# Substitutions in a minibinder against a DUF1579 domain-containing protein

The target was a DUF1579 domain-containing protein.

Target sequence: MRQPTPHPALRRLDVMLGEWELWAADRTVGPIRTEFAWTEGGAFLAQRADVGPDTALPGAWAPNAPFPTLALIGYDDTSDEFTVLYADGRAVARVYRATMTGRTWHQWRAAPGFHQRLTVTVSPDGDTIEGSWEQSPDGERWTTDFDVSYVRPGKPRD

Starting binder: GDLEDFTFDSFLRAMRRNEVFRDYAENAPEEDLREAFEYAKKLAEELGIKEWSEALKMYHKTFSF

A model of the two together, with the target as the first chain:
Amino acid sequence: MRQPTPHPALRRLDVMLGEWELWAADRTVGPIRTEFAWTEGGAFLAQRADVGPDTALPGAWAPNAPFPTLALIGYDDTSDEFTVLYADGRAVARVYRATMTGRTWHQWRAAPGFHQRLTVTVSPDGDTIEGSWEQSPDGERWTTDFDVSYVRPGKPRD
Amino acid sequence: GDLEDFTFDSFLRAMRRNEVFRDYAENAPEEDLREAFEYAKKLAEELGIKEWSEALKMYHKTFSF
Repeated sequence: MRQPTPHPALRRLDVMLGEWELWAADRTVGPIRTEFAWTEGGAFLAQRADVGPDTALPGAWAPNAPFPTLALIGYDDTSDEFTVLYADGRAVARVYRATMTGRTWHQWRAAPGFHQRLTVTVSPDGDTIEGSWEQSPDGERWTTDFDVSYVRPGKPRD
Repeated sequence: GDLEDFTFDSFLRAMRRNEVFRDYAENAPEEDLREAFEYAKKLAEELGIKEWSEALKMYHKTFSF
């Protein structure tokens, strides 16, 4: 049996592998259990997120909570970018483009009436990922959707 | 079009008119509805959106990971 390996560009994401606790919206949302793992023989880095029994989920999120979520991160060798195939518990799917510059991940989507962008940075020690999602109705006017903070399980938050 | 005052009452009327949010607006605790109102109002104010119908279209699509 052939043992598949991720494309070298995808191996740059090795620092994200494994389990994380995700906190969002100034840490008012969380902990959300999050995992990054190779799938499809390394063609994708799969990012999965879901709530647990102790997850705080404020009222602003309750009518529209996305969990569980799945993102499949792959490499597009013609554009030298990543493609992210996203789906969530609201039964919607989205496609994003992304790049990694140093330790900073940039992910974005242009779509009618709802543009999105994410910027997150992995800490030098590889133990935190922090940044924010932004949204726009037109690609010109932007506001923060929510911040995110990923920490390794059992590591102190803050 | 009609002037829309960004109050909690106008928010609830807009939510009840929206097929996605109608059941939530009718059944959720008031404290949850007030948190949703503050989020949607902030979204509209920061983006210069003048009508709840437009703000709710964006609110429906938020919170992705």

All structures and binding effects here were predicted by a model, and experiments might show something different.

## The binder's C-terminal tail

Trial 1, Y24M+A36V+F63V, sharply decreased predicted affinity. Binder Y24 had hydrogen-bonded to the backbone of target G59, A36 had only grazed the target, and F63 had rested against target A60, W61 and F146. The variant could not be placed reliably, so no single substitution could be blamed.

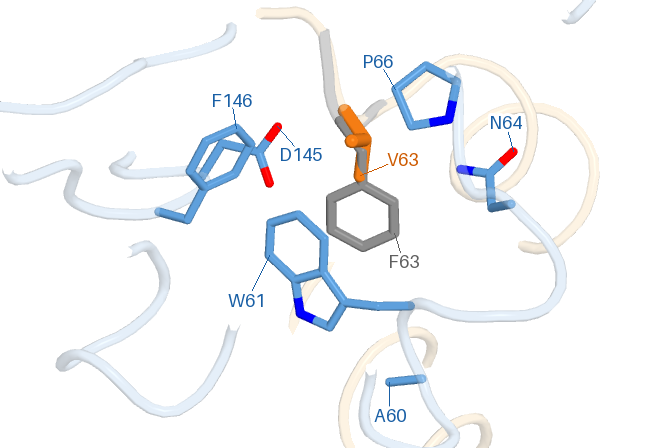
F63V near target A60, W61 and F146, with the old side chain gray, the new one orange and target residues blue. Throughout, dashed lines are the polar contacts of just the one model drawn; a bond that most other predictions lack is treated as absent in the text.

Trial 2, F63L, gave a poorer predicted binder than the start. Leucine still reached target W61 and F146 but lost target A60 and a backbone hydrogen bond to target R90. The broader phenyl ring probably covered this patch better.

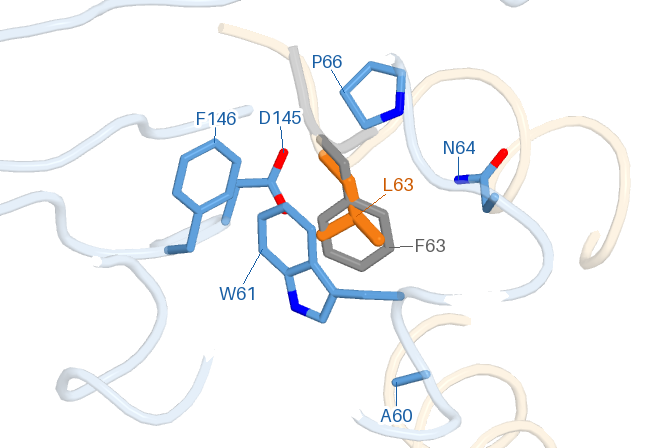
F63L beside target A60, W61 and F146.

In trial 3, T62S increased predicted affinity and became the working design. The hydroxyl switched partners from target N64 to Q135, while binder S64 gained a hydrogen bond to target R94 and binder F63 lost its bond to target R90. Removing threonine's methyl group may have let the tail settle more easily.

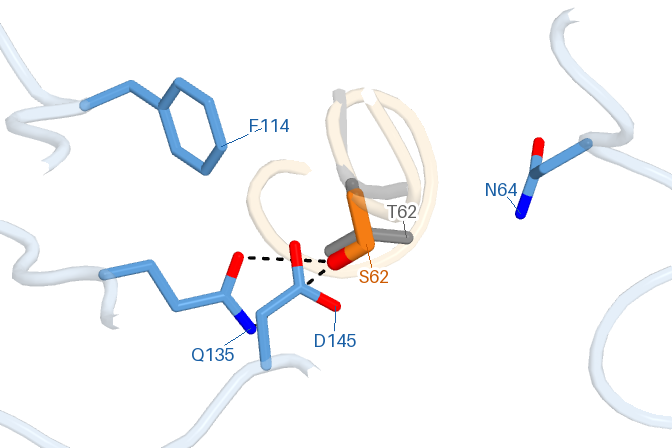
T62S among target N64, F114, Q135 and D145.

Trial 4, M58L+F63M, left predicted affinity about the same and was not kept. Leucine held on to target F114 and P137 but not Q135 or S136, and methionine retained target A60 and W61 but not F146. Both positions remained hydrophobic, which may have been enough here.

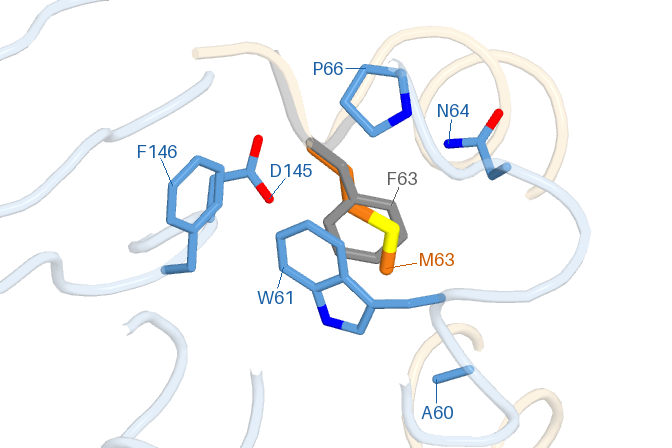
F63M beside target A60, W61 and F146.

## Helices 3 and 4

With E35L+A36W+L47Q in trial 5, the design was far less likely to bind, by the model, and had no dependable binding position. Binder E35 had hydrogen-bonded to the backbone of target G59, and L47 had lain against target P137 and R141 through T143. The missing carboxylate, the bulky tryptophan or the polar glutamine could each have contributed.

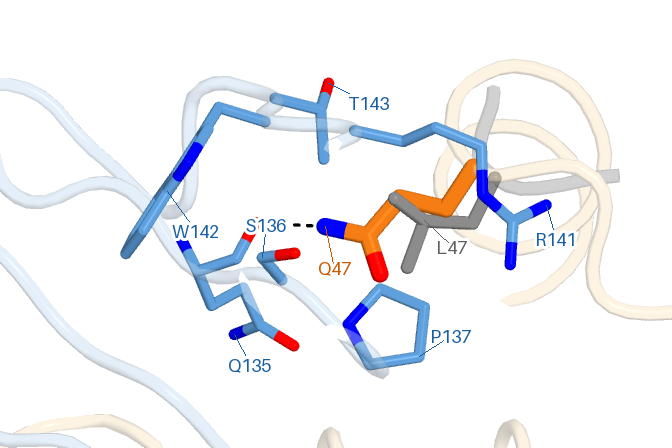
L47Q near target P137, R141, W142 and T143.

Trial 6, M58R, was expected to reduce affinity. Arginine kept target F114 and hydrogen-bonded to target Q135, but gave up methionine's packing against target S136 and P137. Binder Y39 also lost its hydrogen bonds to target Q135 and D145, perhaps because arginine competed for the same polar patch.

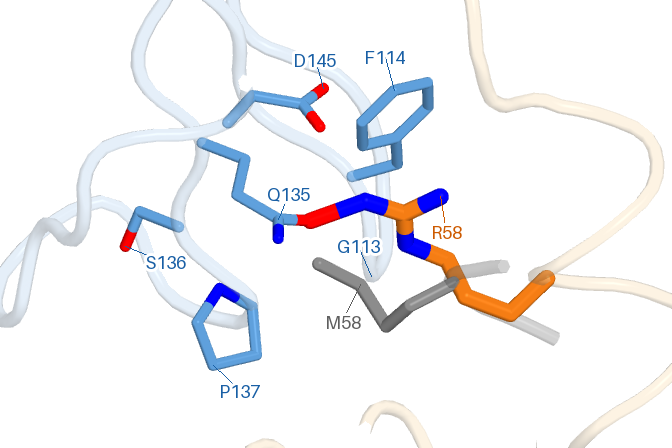
M58R among target F114, Q135, P137 and D145.

Predicted affinity fell steeply with D32F+Y39L+E46I in trial 7, and no trustworthy complex emerged. Binder D32 had touched target G59, Y39 had hydrogen-bonded to target Q135 and D145, and E46 to target T143. Hydrocarbon side chains could not supply those bonds, a plausible cost on such a polar surface.

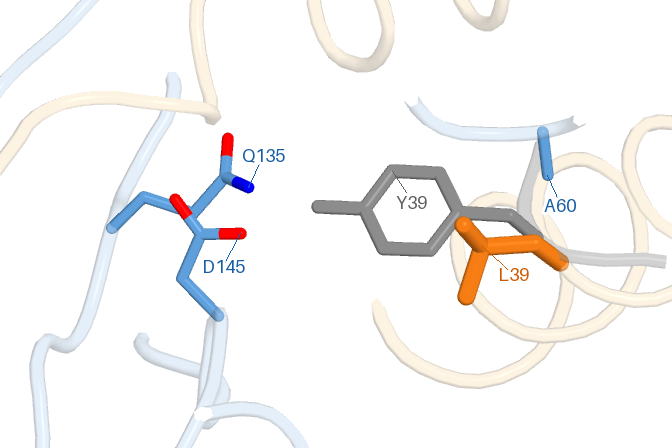
Y39L near target A60, Q135 and D145.

Trial 8, L3D+M58R+H60Q, was expected to be a stronger binder and became the working design. Binder D3 made no lasting target contact, and R58 behaved as before. The backbone at binder position 60 now bonded to target N64 as well as R90. In the tail, S62 and F63 gained backbone bonds to target N64 and R90 respectively, and F65 reached target V148. Since M58R alone had been unfavorable, the gain probably depended on one or both of its companions.

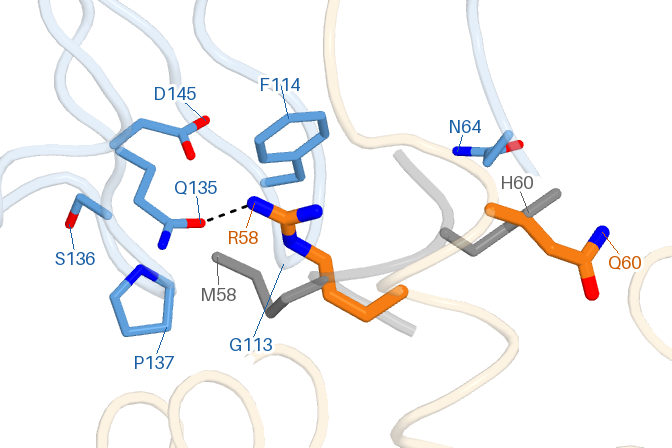
M58R and H60Q with target N64, F114, Q135 and D145.

## Aromatic residues in and around the interface

In trial 9, F63V+F65Y made a much poorer predicted binder. Valine retained only target W61. Binder F65 had occupied a hydrophobic pocket including target L22, A24, I32, F67 and F146, whereas tyrosine left target A24 and I32, among others, for T69, Y86 and W133. The pair appeared to have reseated the tail.

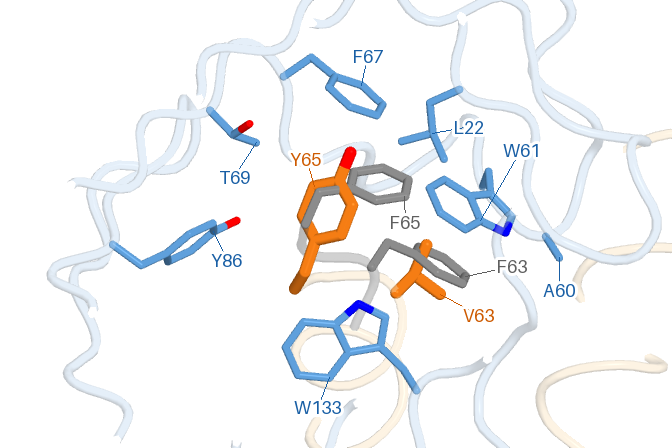
F65Y and F63V among target L22, W61, F67, Y86 and W133.

Trial 10, Y24E+Y39N+R58Y, greatly decreased predicted affinity. It removed the binder rings that had lain against target A60, A62 and P63, along with the arginine that had bonded to target Q135. The resulting placement was too uncertain to show what the new side chains did.

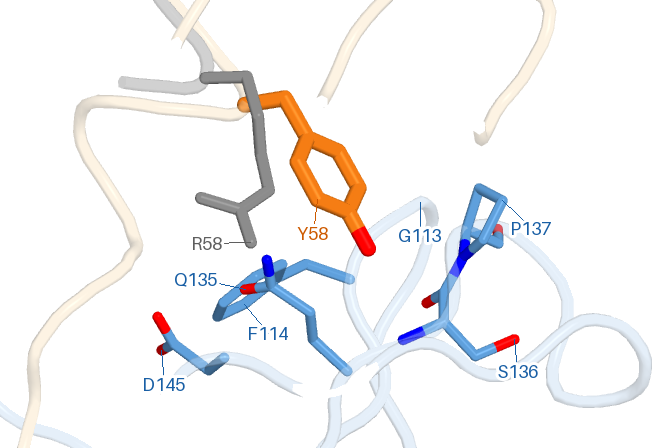
R58Y near target F114, Q135, P137 and D145.

Trial 11, F6M+F37Y, was expected to enhance affinity, and both substitutions entered the working design. Neither position contacted the target consistently, before or after, although binder Y39 recovered its hydrogen bond to target D145. An effect through the binder's own fold was possible, but the contacts did not establish one.

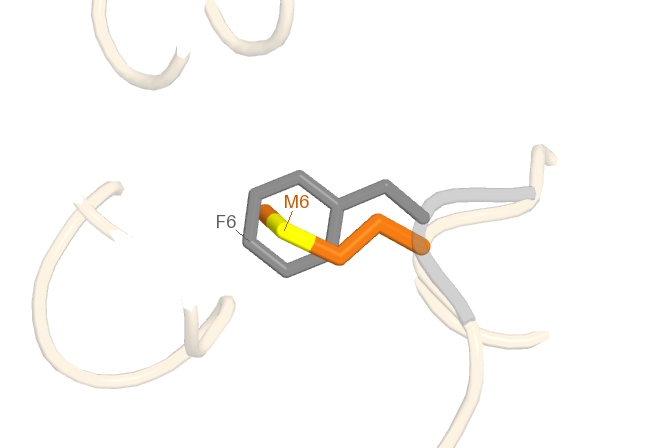
F6M, with no target residue close enough to be drawn.

## The tail and the end of helix 4

F63P, in trial 12, left the design much less likely to bind, by the model. Proline kept target W61 and F146 and traded target A60 for P66. Elsewhere, binder Y24 lost its hold on target G59, and binder F65 lost target V148. Proline's constrained backbone may have shifted the fit well beyond its own site.

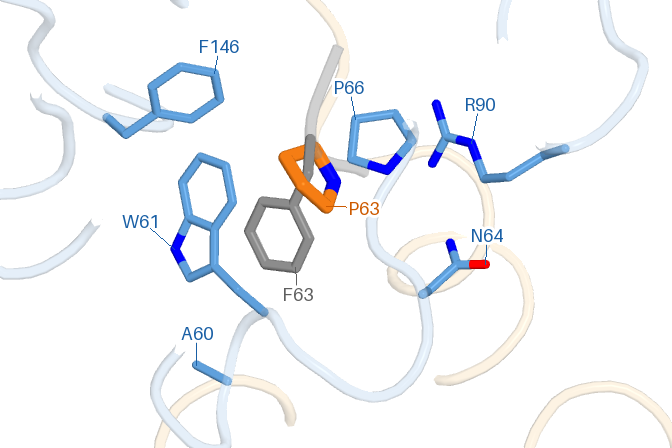
F63P beside target A60, W61, P66 and F146.

Trial 13, Q60H, restored the starting histidine and strongly decreased predicted affinity. Both residues made the same backbone bonds to target N64 and R90. Binder Y24 stopped packing against target G59 and binder Y59 began to touch target N64, which hardly explained so large an effect. Still, this reversion isolated glutamine as important in the working design.

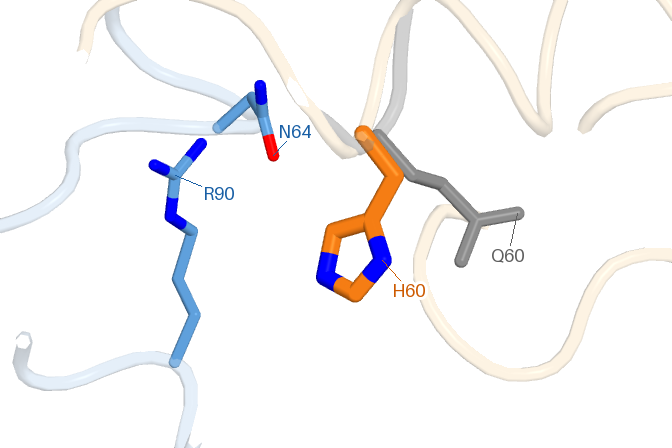
Q60H with target N64 and R90.

In trial 14, F65Y alone was expected to give a much weaker binder. Tyrosine stayed in the pocket but lost target A24, I32 and V148, and binder F63 lost its backbone bond to target R90. Burying a hydroxyl among nonpolar side chains was the likely penalty.

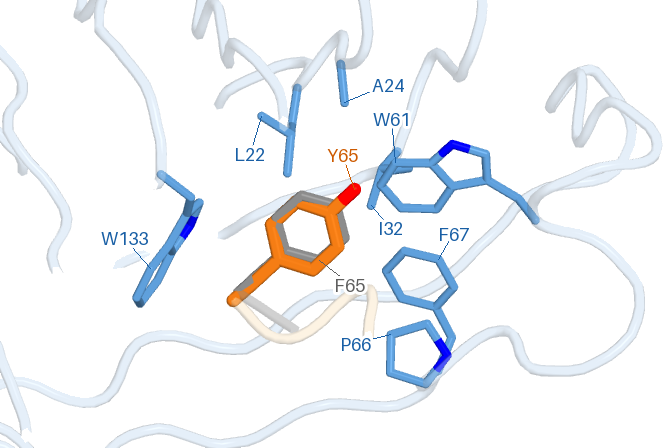
F65Y among target L22, A24, I32, W61 and F67.

## The target's T143 strand and G59 loop

Trial 15, E46W, brought a large drop in predicted affinity. Tryptophan still touched target T143, but the backbone bond to target R141 disappeared, as did the bonds from binder Y39 to target D145 and binder F63 to target R90. The bulky indole may have displaced helix 3.

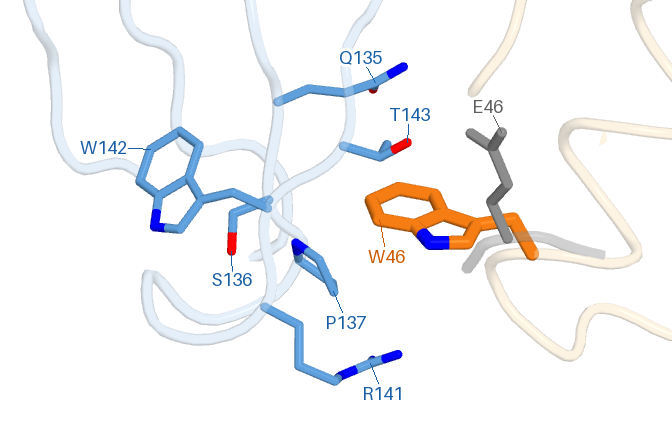
E46W near target R141, W142 and T143.

Y24I in trial 16 produced a far poorer predicted binder. Tyrosine had spanned target G59, A62 and P63 and hydrogen-bonded to the G59 backbone. Isoleucine, shorter and without a hydroxyl, reached only target P63, suggesting that this loop rewarded both reach and a polar tip.

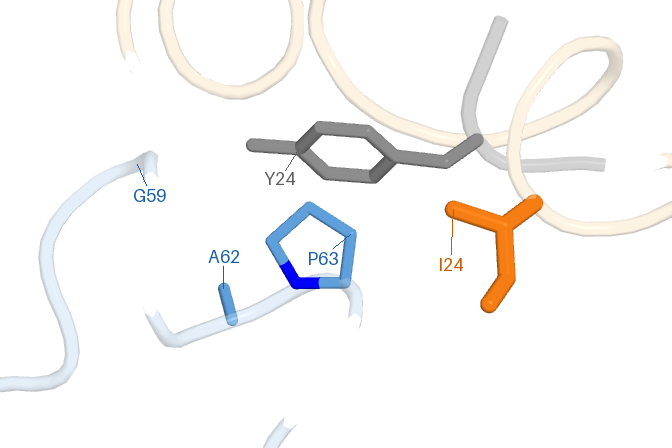
Y24I beside target G59, A62 and P63.

Trial 17, Y59F, was expected to reduce affinity greatly. Phenylalanine kept the backbone bond to target N64 and touched target P63, but could not make tyrosine's hydrogen bond to the backbone of target A60. As only the hydroxyl had been removed, that bond was the likeliest explanation.

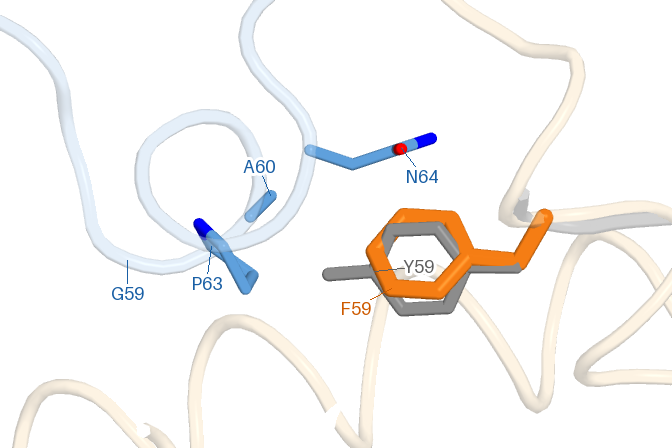
Y59F with target G59, A60, P63 and N64.

## The hydrophobic surface around target W61 and F146

With F65W in trial 18, predicted affinity decreased sharply. Tryptophan gained target T69 but lost target I32 and P66 and the backbone bond to target Y86. Together with the tyrosine result, this suggested a pocket closely matched to an unsubstituted phenyl ring.

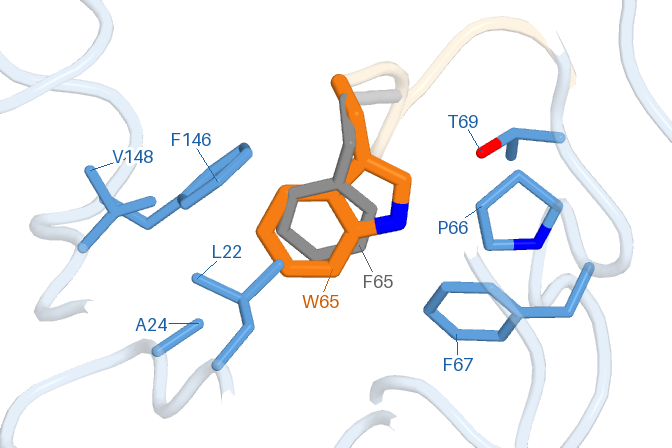
F65W among target L22, A24, F67, T69, F146 and V148.

Trial 19 applied F63L to the updated working design, making it much less likely to bind, by the model. As in trial 2, leucine kept target W61 and F146 but lost target A60 and the backbone bond to target R90. Methionine, tolerated alongside M58L, had retained target A60, so reaching that residue may have mattered more than aromaticity itself.

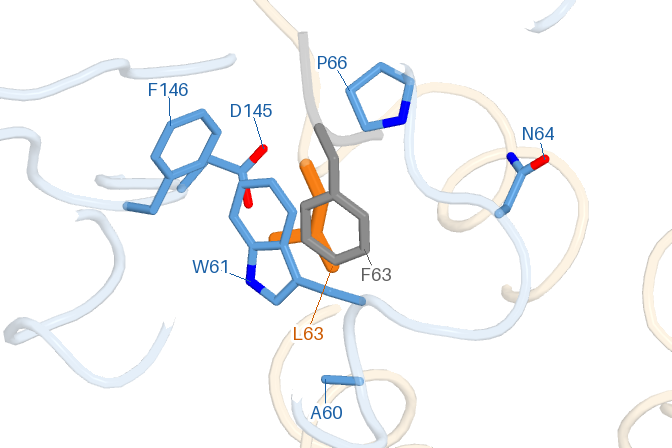
F63L with target A60, W61, D145 and F146.

## The whole interface

The best design came from trial 11 and carried L3D+F6M+F37Y+M58R+H60Q+T62S. It was a far better predicted binder than the start, with a confidently modelled interface.

Best design: GDDEDMTFDSFLRAMRRNEVFRDYAENAPEEDLREAYEYAKKLAEELGIKEWSEALKRYQKSFSF

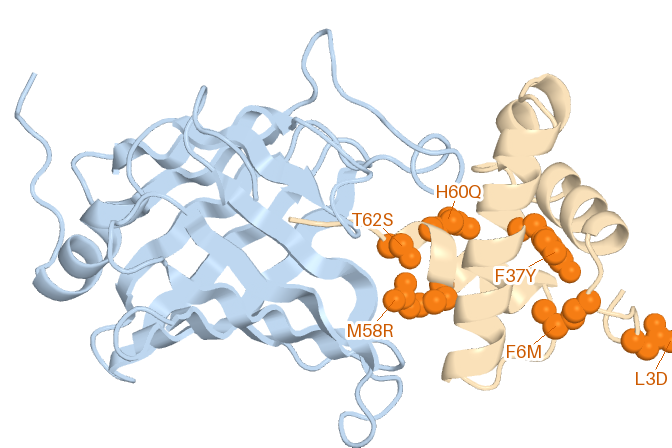
The whole complex, with the target pale blue, the binder pale orange and side chains that differ from the start as orange spheres.

The predictions favored a binder tail with phenylalanine at 65, in the pocket around target L22, I32, F67 and F146. Binder position 63 did well with a hydrophobic side chain reaching target A60 and W61, phenylalanine being the best supported, and serine was preferred to threonine at 62. Binder tyrosines 24 and 59 supplied hydrogen bonds to the backbone of target G59 and A60, and glutamine was favored over histidine at binder position 60. Binder Y39 and E46 appeared to suit the polar surface around target D145 and T143, although Y39 was never substituted alone. Binder R58 helped form the interface but was never shown to be a gain by itself.

The predictions disfavored a hydroxyl or a larger ring at binder position 65, leucine or proline at 63, loss of the tyrosines at 24 or 59, and tryptophan at 46. They also argued against replacing several of helix 3's polar contacts with hydrophobic side chains at once.